Biochemist: What surface does this minibinder cover?

Structural biologist: A helix, the loop after it and a neighboring strand on a thioesterase from Xanthomonadales. The structures are models, so every effect on binding is a prediction rather than a measurement.

Biochemist: The target sequence is: MTTEEGATKRPRKTREKEATAAPAEVVPRSQEGTTPLFVAELDARWRDLDAFNHVNNATYLTYLEEARLQWLSHVPGPWFDEHAMPVLAASQLNYRLPIAWPARLSVMLSCERLGNSSITLAHRIVDADEPERLYCDGHVVLVWMDPHSGKPVPLPQAIRDSAHTVSPAA

The starting binder is: MKTITVTLPDGRTANITVDDDYNAKTYPMKDGVSLQLYRKREDGFYDYVLVNVYIDEDDDEVIIRAKLN

Computed backbone of the complex, before any changes:
Amino acid sequence: MTTEEGATKRPRKTREKEATAAPAEVVPRSQEGTTPLFVAELDARWRDLDAFNHVNNATYLTYLEEARLQWLSHVPGPWFDEHAMPVLAASQLNYRLPIAWPARLSVMLSCERLGNSSITLAHRIVDADEPERLYCDGHVVLVWMDPHSGKPVPLPQAIRDSAHTVSPAA
Amino acid sequence: MKTITVTLPDGRTANITVDDDYNAKTYPMKDGVSLQLYRKREDGFYDYVLVNVYIDEDDDEVIIRAKLN
């Protein structure tokens, strides 16, 4: 008996599920118990605060960007060149708790999905001293593009290889 | 201080001198090399420097340009 909730029925012409036939590779989401791809340890900076001693919500994106840049700096081999540059295509954030100064933060990245030209990174920002204290979660989508043509290009192999690797201890 | 040597497509080399605590990665470019420098600050953020090294087509000289963060 083969039940499946009609998983692979007709390729619908194309809704957001149009990728039904595309992804050759799926990486488990971080909330599913996988080890983070990378963890950045950051201090909330005095300059990041609003008038209420809380980190400005836009600055959460800055912390996430810093974590991605640190991860990429540790990727072995080339991950960009004049024909393949990463761009941020989407961000989705849930603001769970305000960050008050002072705070030590752990910004955790996990690979949620690999596409042909893209990687979806799940992220969490927690208090480094109280890891159960969740400040933010969500995901971002990075796409590699040819800056001349403006069209997506395949992910560099270094990125694919790194997406399956747990960050080593320093 | 330490010196990082990059090799250009025509075989010439260029030396980049940086503080000892910088890490470096090189990336190929059309007529040169891009050097990414990074180091960790006490607050956990990195300092980044991008150095492009290429050959000036008009006078055949090695050009080094740096961009911070």

Each trial swaps binder residues in the best design so far. Tell me plainly whether Y27F with Y48R helps or harms.

Structural biologist: Tyr27 lies against target Pro78, Trp79 and Phe80, hydrogen-bonding to Trp79. Tyr48 contacts target Leu69 and the Gln70 backbone. The pair harms predicted binding greatly, leaving no reliable pose. Arginine may suit the greasy Leu69 poorly, but neither swap is isolated.

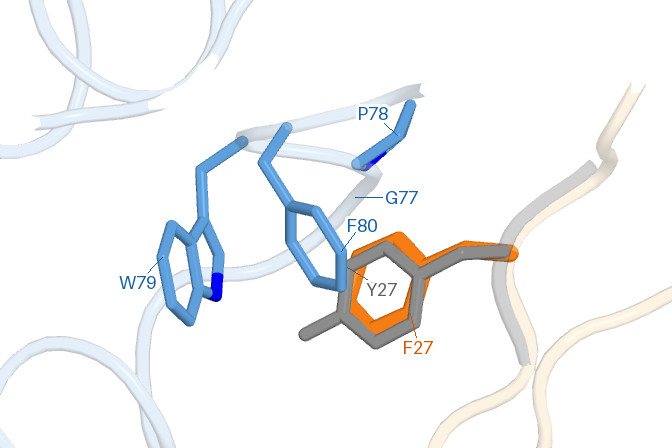
Y27F beside target Pro78, Trp79 and Phe80, with the old side chain gray, the new orange and target residues blue. Here and below, any dashes link polar atoms that lie close in one sampled model; the description keeps to bonds found in a majority of the models.

Biochemist: What's the verdict on K25F?

Structural biologist: Lys25 hydrogen-bonds to the target backbone at Leu72 and Val75. Very unfavorable: the modeled complex no longer settles. Phenylalanine's ring cannot donate those bonds, which probably matters.

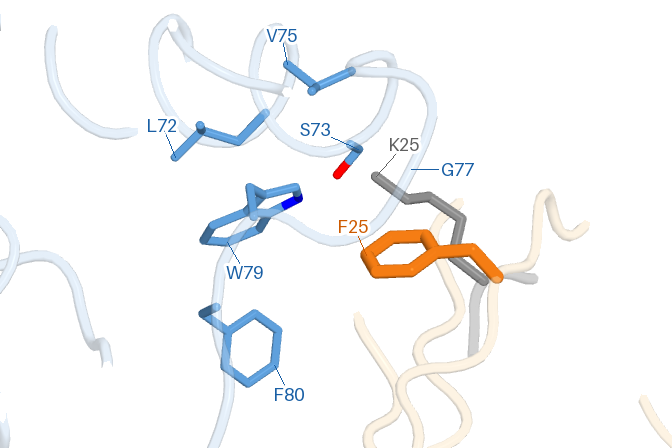
K25F near target Leu72, Ser73 and Val75.

Biochemist: How does binding shift, if at all, with K25R, Y27F, K30T and F45D?

Structural biologist: Lys25 and Tyr27 hold the contacts just described, Lys30 grazes target Glu82, and Phe45 rests on target Leu42, Arg45, Tyr63 and Glu66. Predicted binding shifts far downward, with no dependable placement. Trading that ring for a charge near Glu66 is one plausible cause.

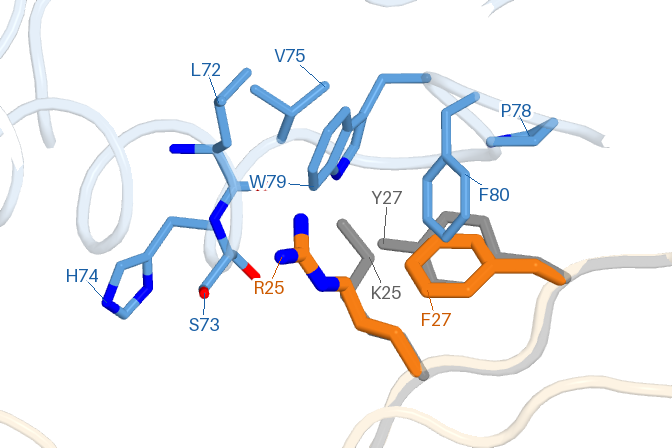
K25R and Y27F near target Leu72, Val75, Trp79 and Phe80.

Biochemist: True or false: Y27F with Y38F costs binding.

Structural biologist: Tyr27 sits on the target loop, Tyr38 on target Ser73. False; predicted binding gains, and both swaps carry forward. The rings keep their partners without the Trp79 hydrogen bond. The pose shifts, bringing Lys25 against target Ser73 and Met29 against target Glu82. Those hydroxyls seem dispensable, so Y27F alone is unlikely to explain the earlier losses.

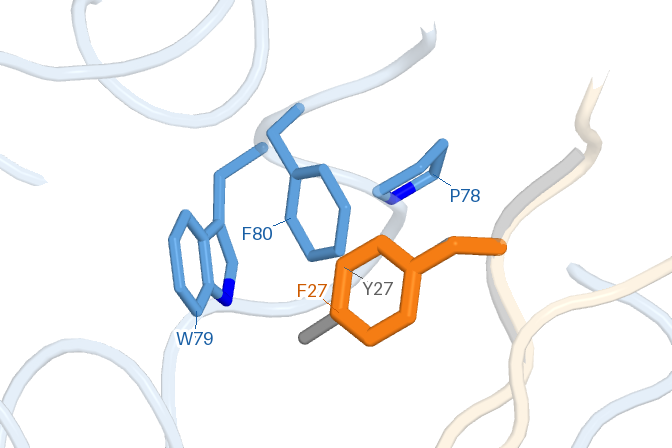
Y27F beside target Pro78, Trp79 and Phe80.

Biochemist: Would K30I with F38E help or hurt?

Structural biologist: Lys30's backbone now bonds to target Glu82, and Phe38 leans on target Ser73. They hurt badly in the prediction, with no convincing pose. Replacing a packed ring with a charge may be responsible.

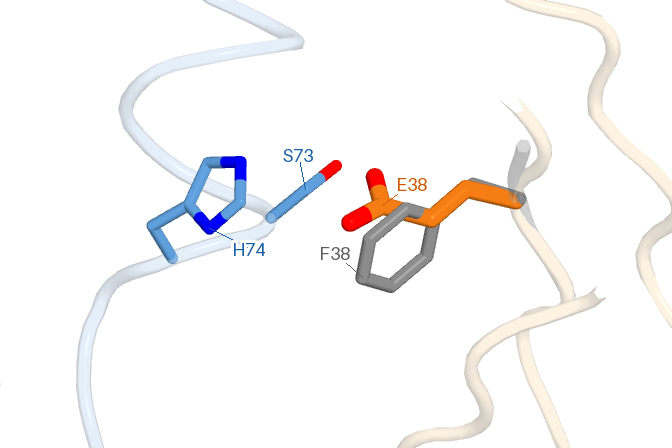
F38E near target Ser73 and His74.

Biochemist: What do D47N and L68H do to binding?

Structural biologist: Neither original residue touches the target consistently. Predicted binding weakens drastically and the placement becomes uncertain. The contacts don't explain it.

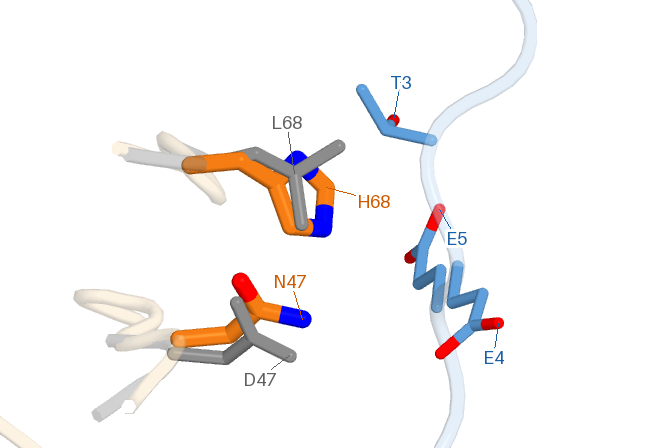
L68H and D47N with target Thr3, Glu4 and Glu5.

Biochemist: Plainly, does Q36E with L68N help or harm?

Structural biologist: Gln36 brushes target Trp79 and Phe80, while Leu68 has no lasting contact. It harms severely; no trustworthy complex is predicted. A charge beside those aromatics could be costly, though losing Leu68 might disturb the binder itself.

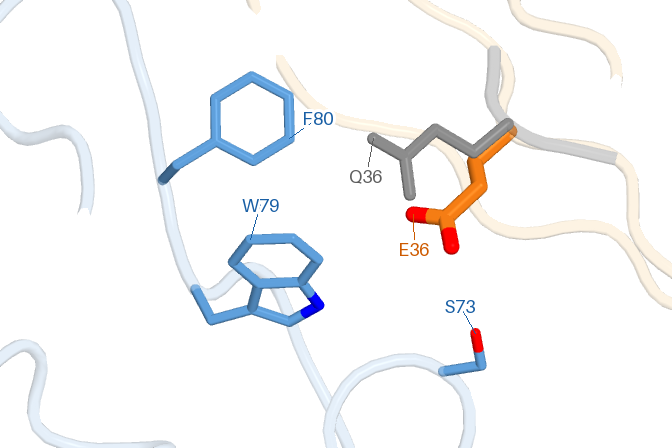
Q36E near target Ser73, Trp79 and Phe80.

Biochemist: Your verdict on Y22A, A24V, S34T and D43E?

Structural biologist: Tyr22 skims target Glu4 and Gly6, Ala24 has no regular partner, and Ser34 skims target Phe80. Binder Asp43 meets target Asp43 through packing and a backbone bond. Strongly unfavorable, with no settled pose predicted. The blame cannot be divided.

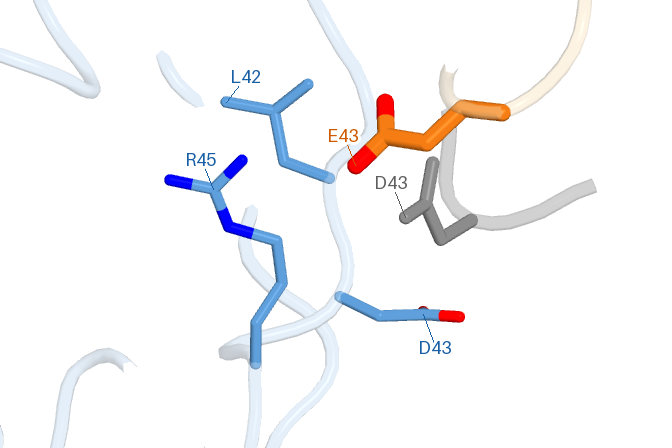
D43E near target Leu42, Asp43 and Arg45.

Biochemist: Does binding shift with R39H?

Structural biologist: Arg39 makes no persistent target contact. Predicted binding shifts downward. His39 makes none either, but the binder moves: Tyr48 bonds to the target's Leu69 backbone, and Met29 leaves target Glu82. The effect is presumably indirect.

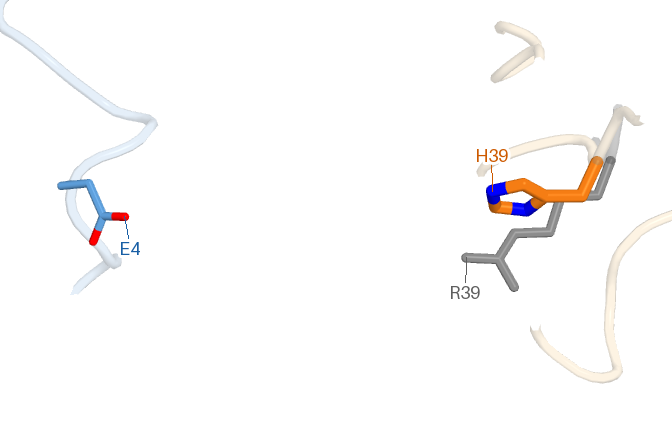
R39H with target Glu4.

Biochemist: True or false: D20I, F27I, G44A and Y48E cost binding.

Structural biologist: Asp20 has no stable partner, Phe27 covers target Pro78 through Phe80, Gly44's backbone bonds to target Gln70, and Tyr48 touches target Leu69. True; much predicted binding is lost, along with any clear pose. Removing both rings may strip away too much packing.

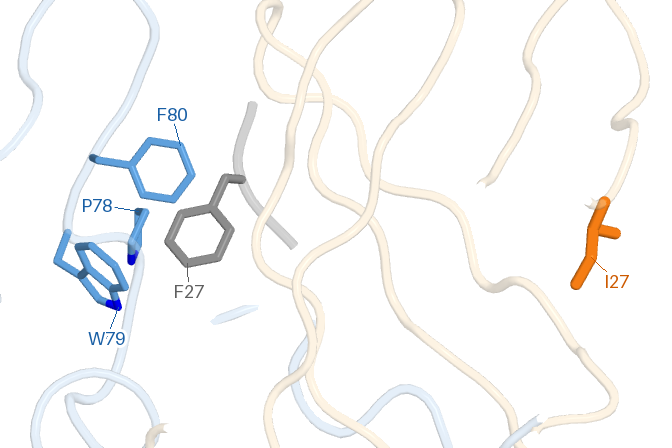
F27I beside target Pro78, Trp79 and Phe80.

Biochemist: Would I4W, D20Q, A24N and F45D help or hurt?

Structural biologist: Only Phe45 steadily engages the target, at the Leu42 and Tyr63 patch. They hurt greatly, and the model finds no reliable fit. F45D is again a suspect, though again not tested alone.

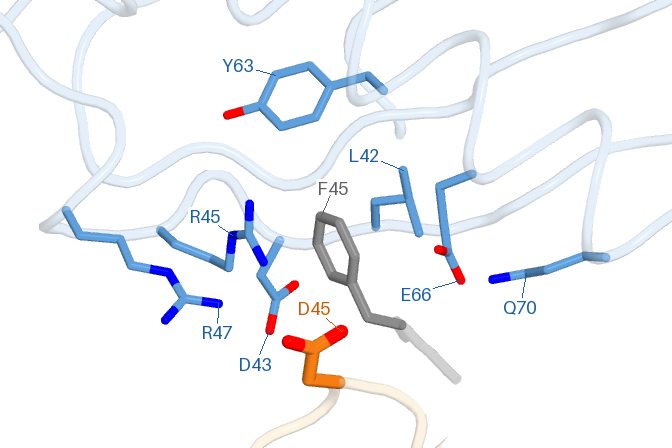
F45D near target Leu42, Arg45, Tyr63 and Glu66.

Biochemist: What do T17H, K30N, D43E and F45Q do?

Structural biologist: Thr17 has no regular contact, Lys30 bonds to target Glu82, Asp43 pairs with its target namesake, and Phe45 covers its patch. Predicted binding weakens sharply, without a credible pose. Even a neutral polar side chain may be a poor substitute for Phe45, although the other swaps could contribute.

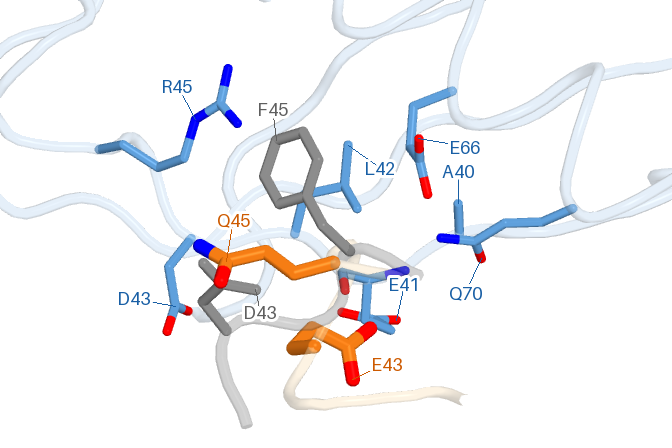
F45Q and D43E near target Leu42, Asp43, Arg45 and Glu66.

Biochemist: Tell me whether Q36F helps or harms.

Structural biologist: Gln36 only just reaches target Trp79 and Phe80. It helps predicted binding greatly and is kept. Phe36 packs against target Ser73. In the shifted pose, Met29 and Ser34 meet target Phe80, while Lys25 trades its Ser73 packing and Gly77 backbone bond for a bond to the target's Ser73 backbone. The ring probably fills space between helix and loop that glutamine leaves open.

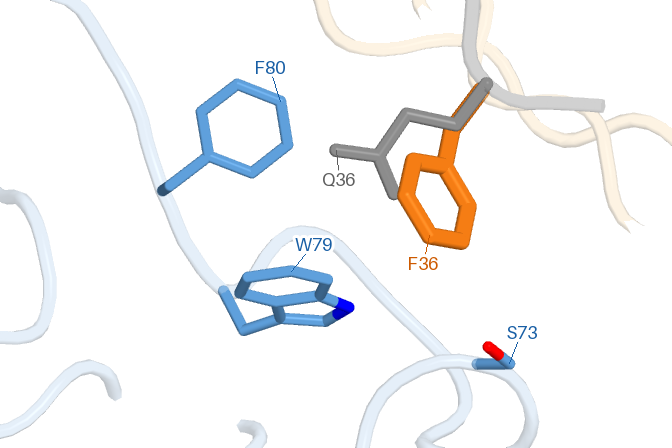
Q36F near target Ser73, Trp79 and Phe80.

Biochemist: And the verdict on D31N?

Structural biologist: Asp31 has no steady target partner. Indifferent: no real predicted change, so it isn't adopted. Asn31 has no partner either, which likely explains why the charge matters little.

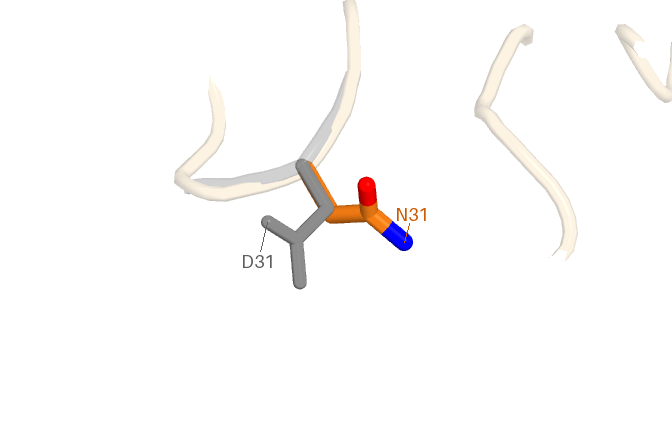
D31N, with no target residue near enough to draw.

Biochemist: How does binding shift with D31N plus S34A?

Structural biologist: Asp31 sits clear, and Ser34 rests against target Phe80. Downward, in the prediction. Ala34 still touches Phe80 and Leu50 joins it, but Met29 loses Phe80, Lys30 loses its bond to target Glu82, and Tyr48 loses target Glu66. Since D31N alone is neutral, the missing serine hydroxyl is the likely cause.

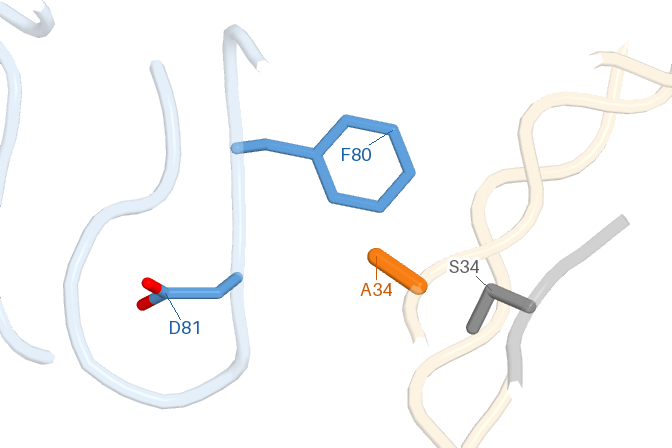
S34A beside target Phe80 and Asp81.

Biochemist: True or false: T26E, M29A, D31N and V49G cost binding.

Structural biologist: Of these positions, only Met29 engages the target, at Phe80, Asp81 and Glu82. False; predicted binding gains, and all are kept. Ala29 scarcely reaches target Asp81 and Glu82, and the others still make no steady contact. As the pose moves, Phe27 gains target Gly77 and Phe36 gains target Phe80. Binder Asp43 exchanges target Asp43 for Arg45, and Lys30 loses its Glu82 bond. A smaller residue 29 may let the rings seat better, but no single swap can take the credit.

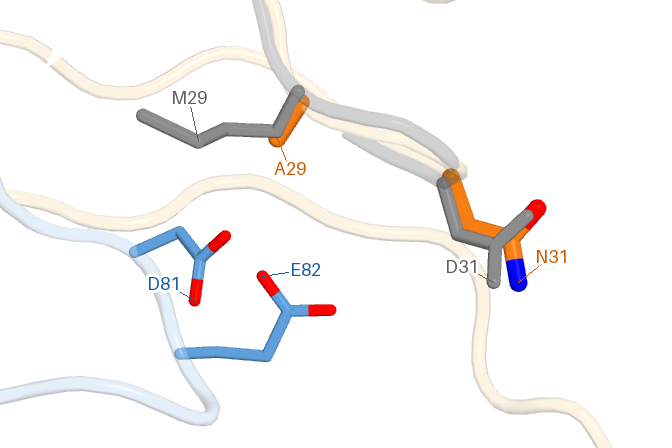
M29A and D31N with target Asp81 and Glu82.

Biochemist: Would F27R, R41E, Y46F and Y48I help or hurt?

Structural biologist: Phe27 spans target Gly77 through Phe80, and Arg41 sits near the like-charged target Arg45 and Arg47. Tyr46 packs on target Glu66, Leu69 and Gln70, its backbone bonding to Glu66, while Tyr48 touches Leu69. They hurt heavily, with no secure pose predicted. Any relief of charge repulsion is perhaps outweighed by losing the rings at 27 and 48.

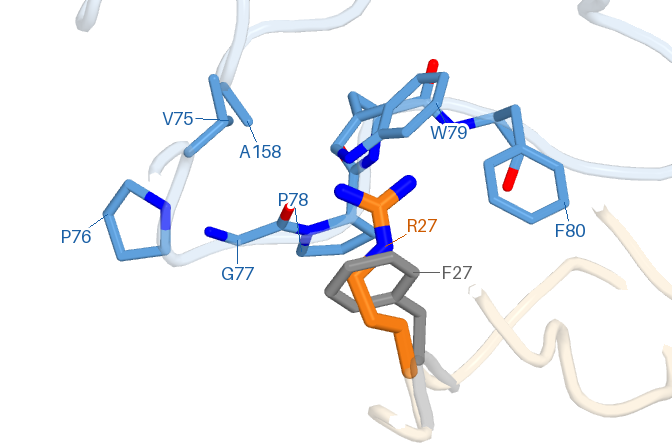
F27R beside target Gly77, Pro78, Trp79 and Phe80.

Biochemist: Which design is best overall?

Structural biologist: The one carrying T26E, Y27F, M29A, D31N, Q36F, Y38F and V49G. Its interface is confidently modeled, and it is predicted to bind far better than the start.

Its sequence is: MKTITVTLPDGRTANITVDDDYNAKEFPAKNGVSLFLFRKREDGFYDYGLVNVYIDEDDDEVIIRAKLN

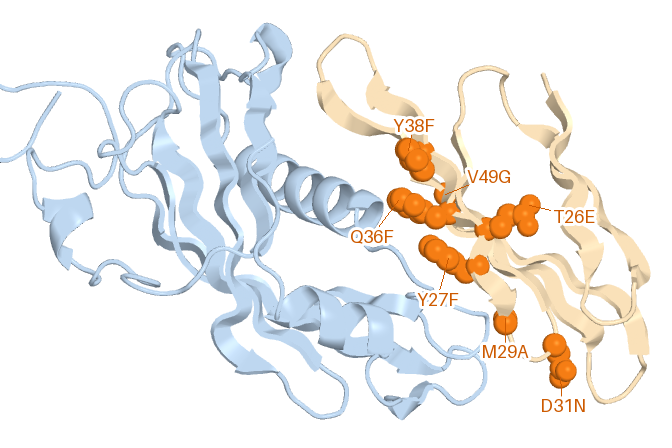
The final complex, with the target pale blue, the binder pale orange and side chains that differ from the start as orange spheres.

Biochemist: So what does this target want?

Structural biologist: The predictions favor nonpolar packing around the target's Trp79 and Phe80, supplied by binder Phe27, Phe36 and Leu50, with Q36F the clearest single gain. They also favor aromatics along the target helix: Phe45 at Tyr63 and nearby Leu42, and Tyr46 and Tyr48 at Leu69.

Polar groups suit the edges. In the final model, Lys25 bonds to the target backbone at Ser73 and Val75, Ser34 at Phe80, and Asn52 at Glu82. Binder Asp43 forms salt bridges with target Arg45 and Arg47, and Tyr54 rests on target Glu82 and His148.

The predictions disfavor phenylalanine at binder position 25, histidine at 39 and probably alanine at 34. They also argue against charges in place of the interface rings, though that evidence comes from combined swaps.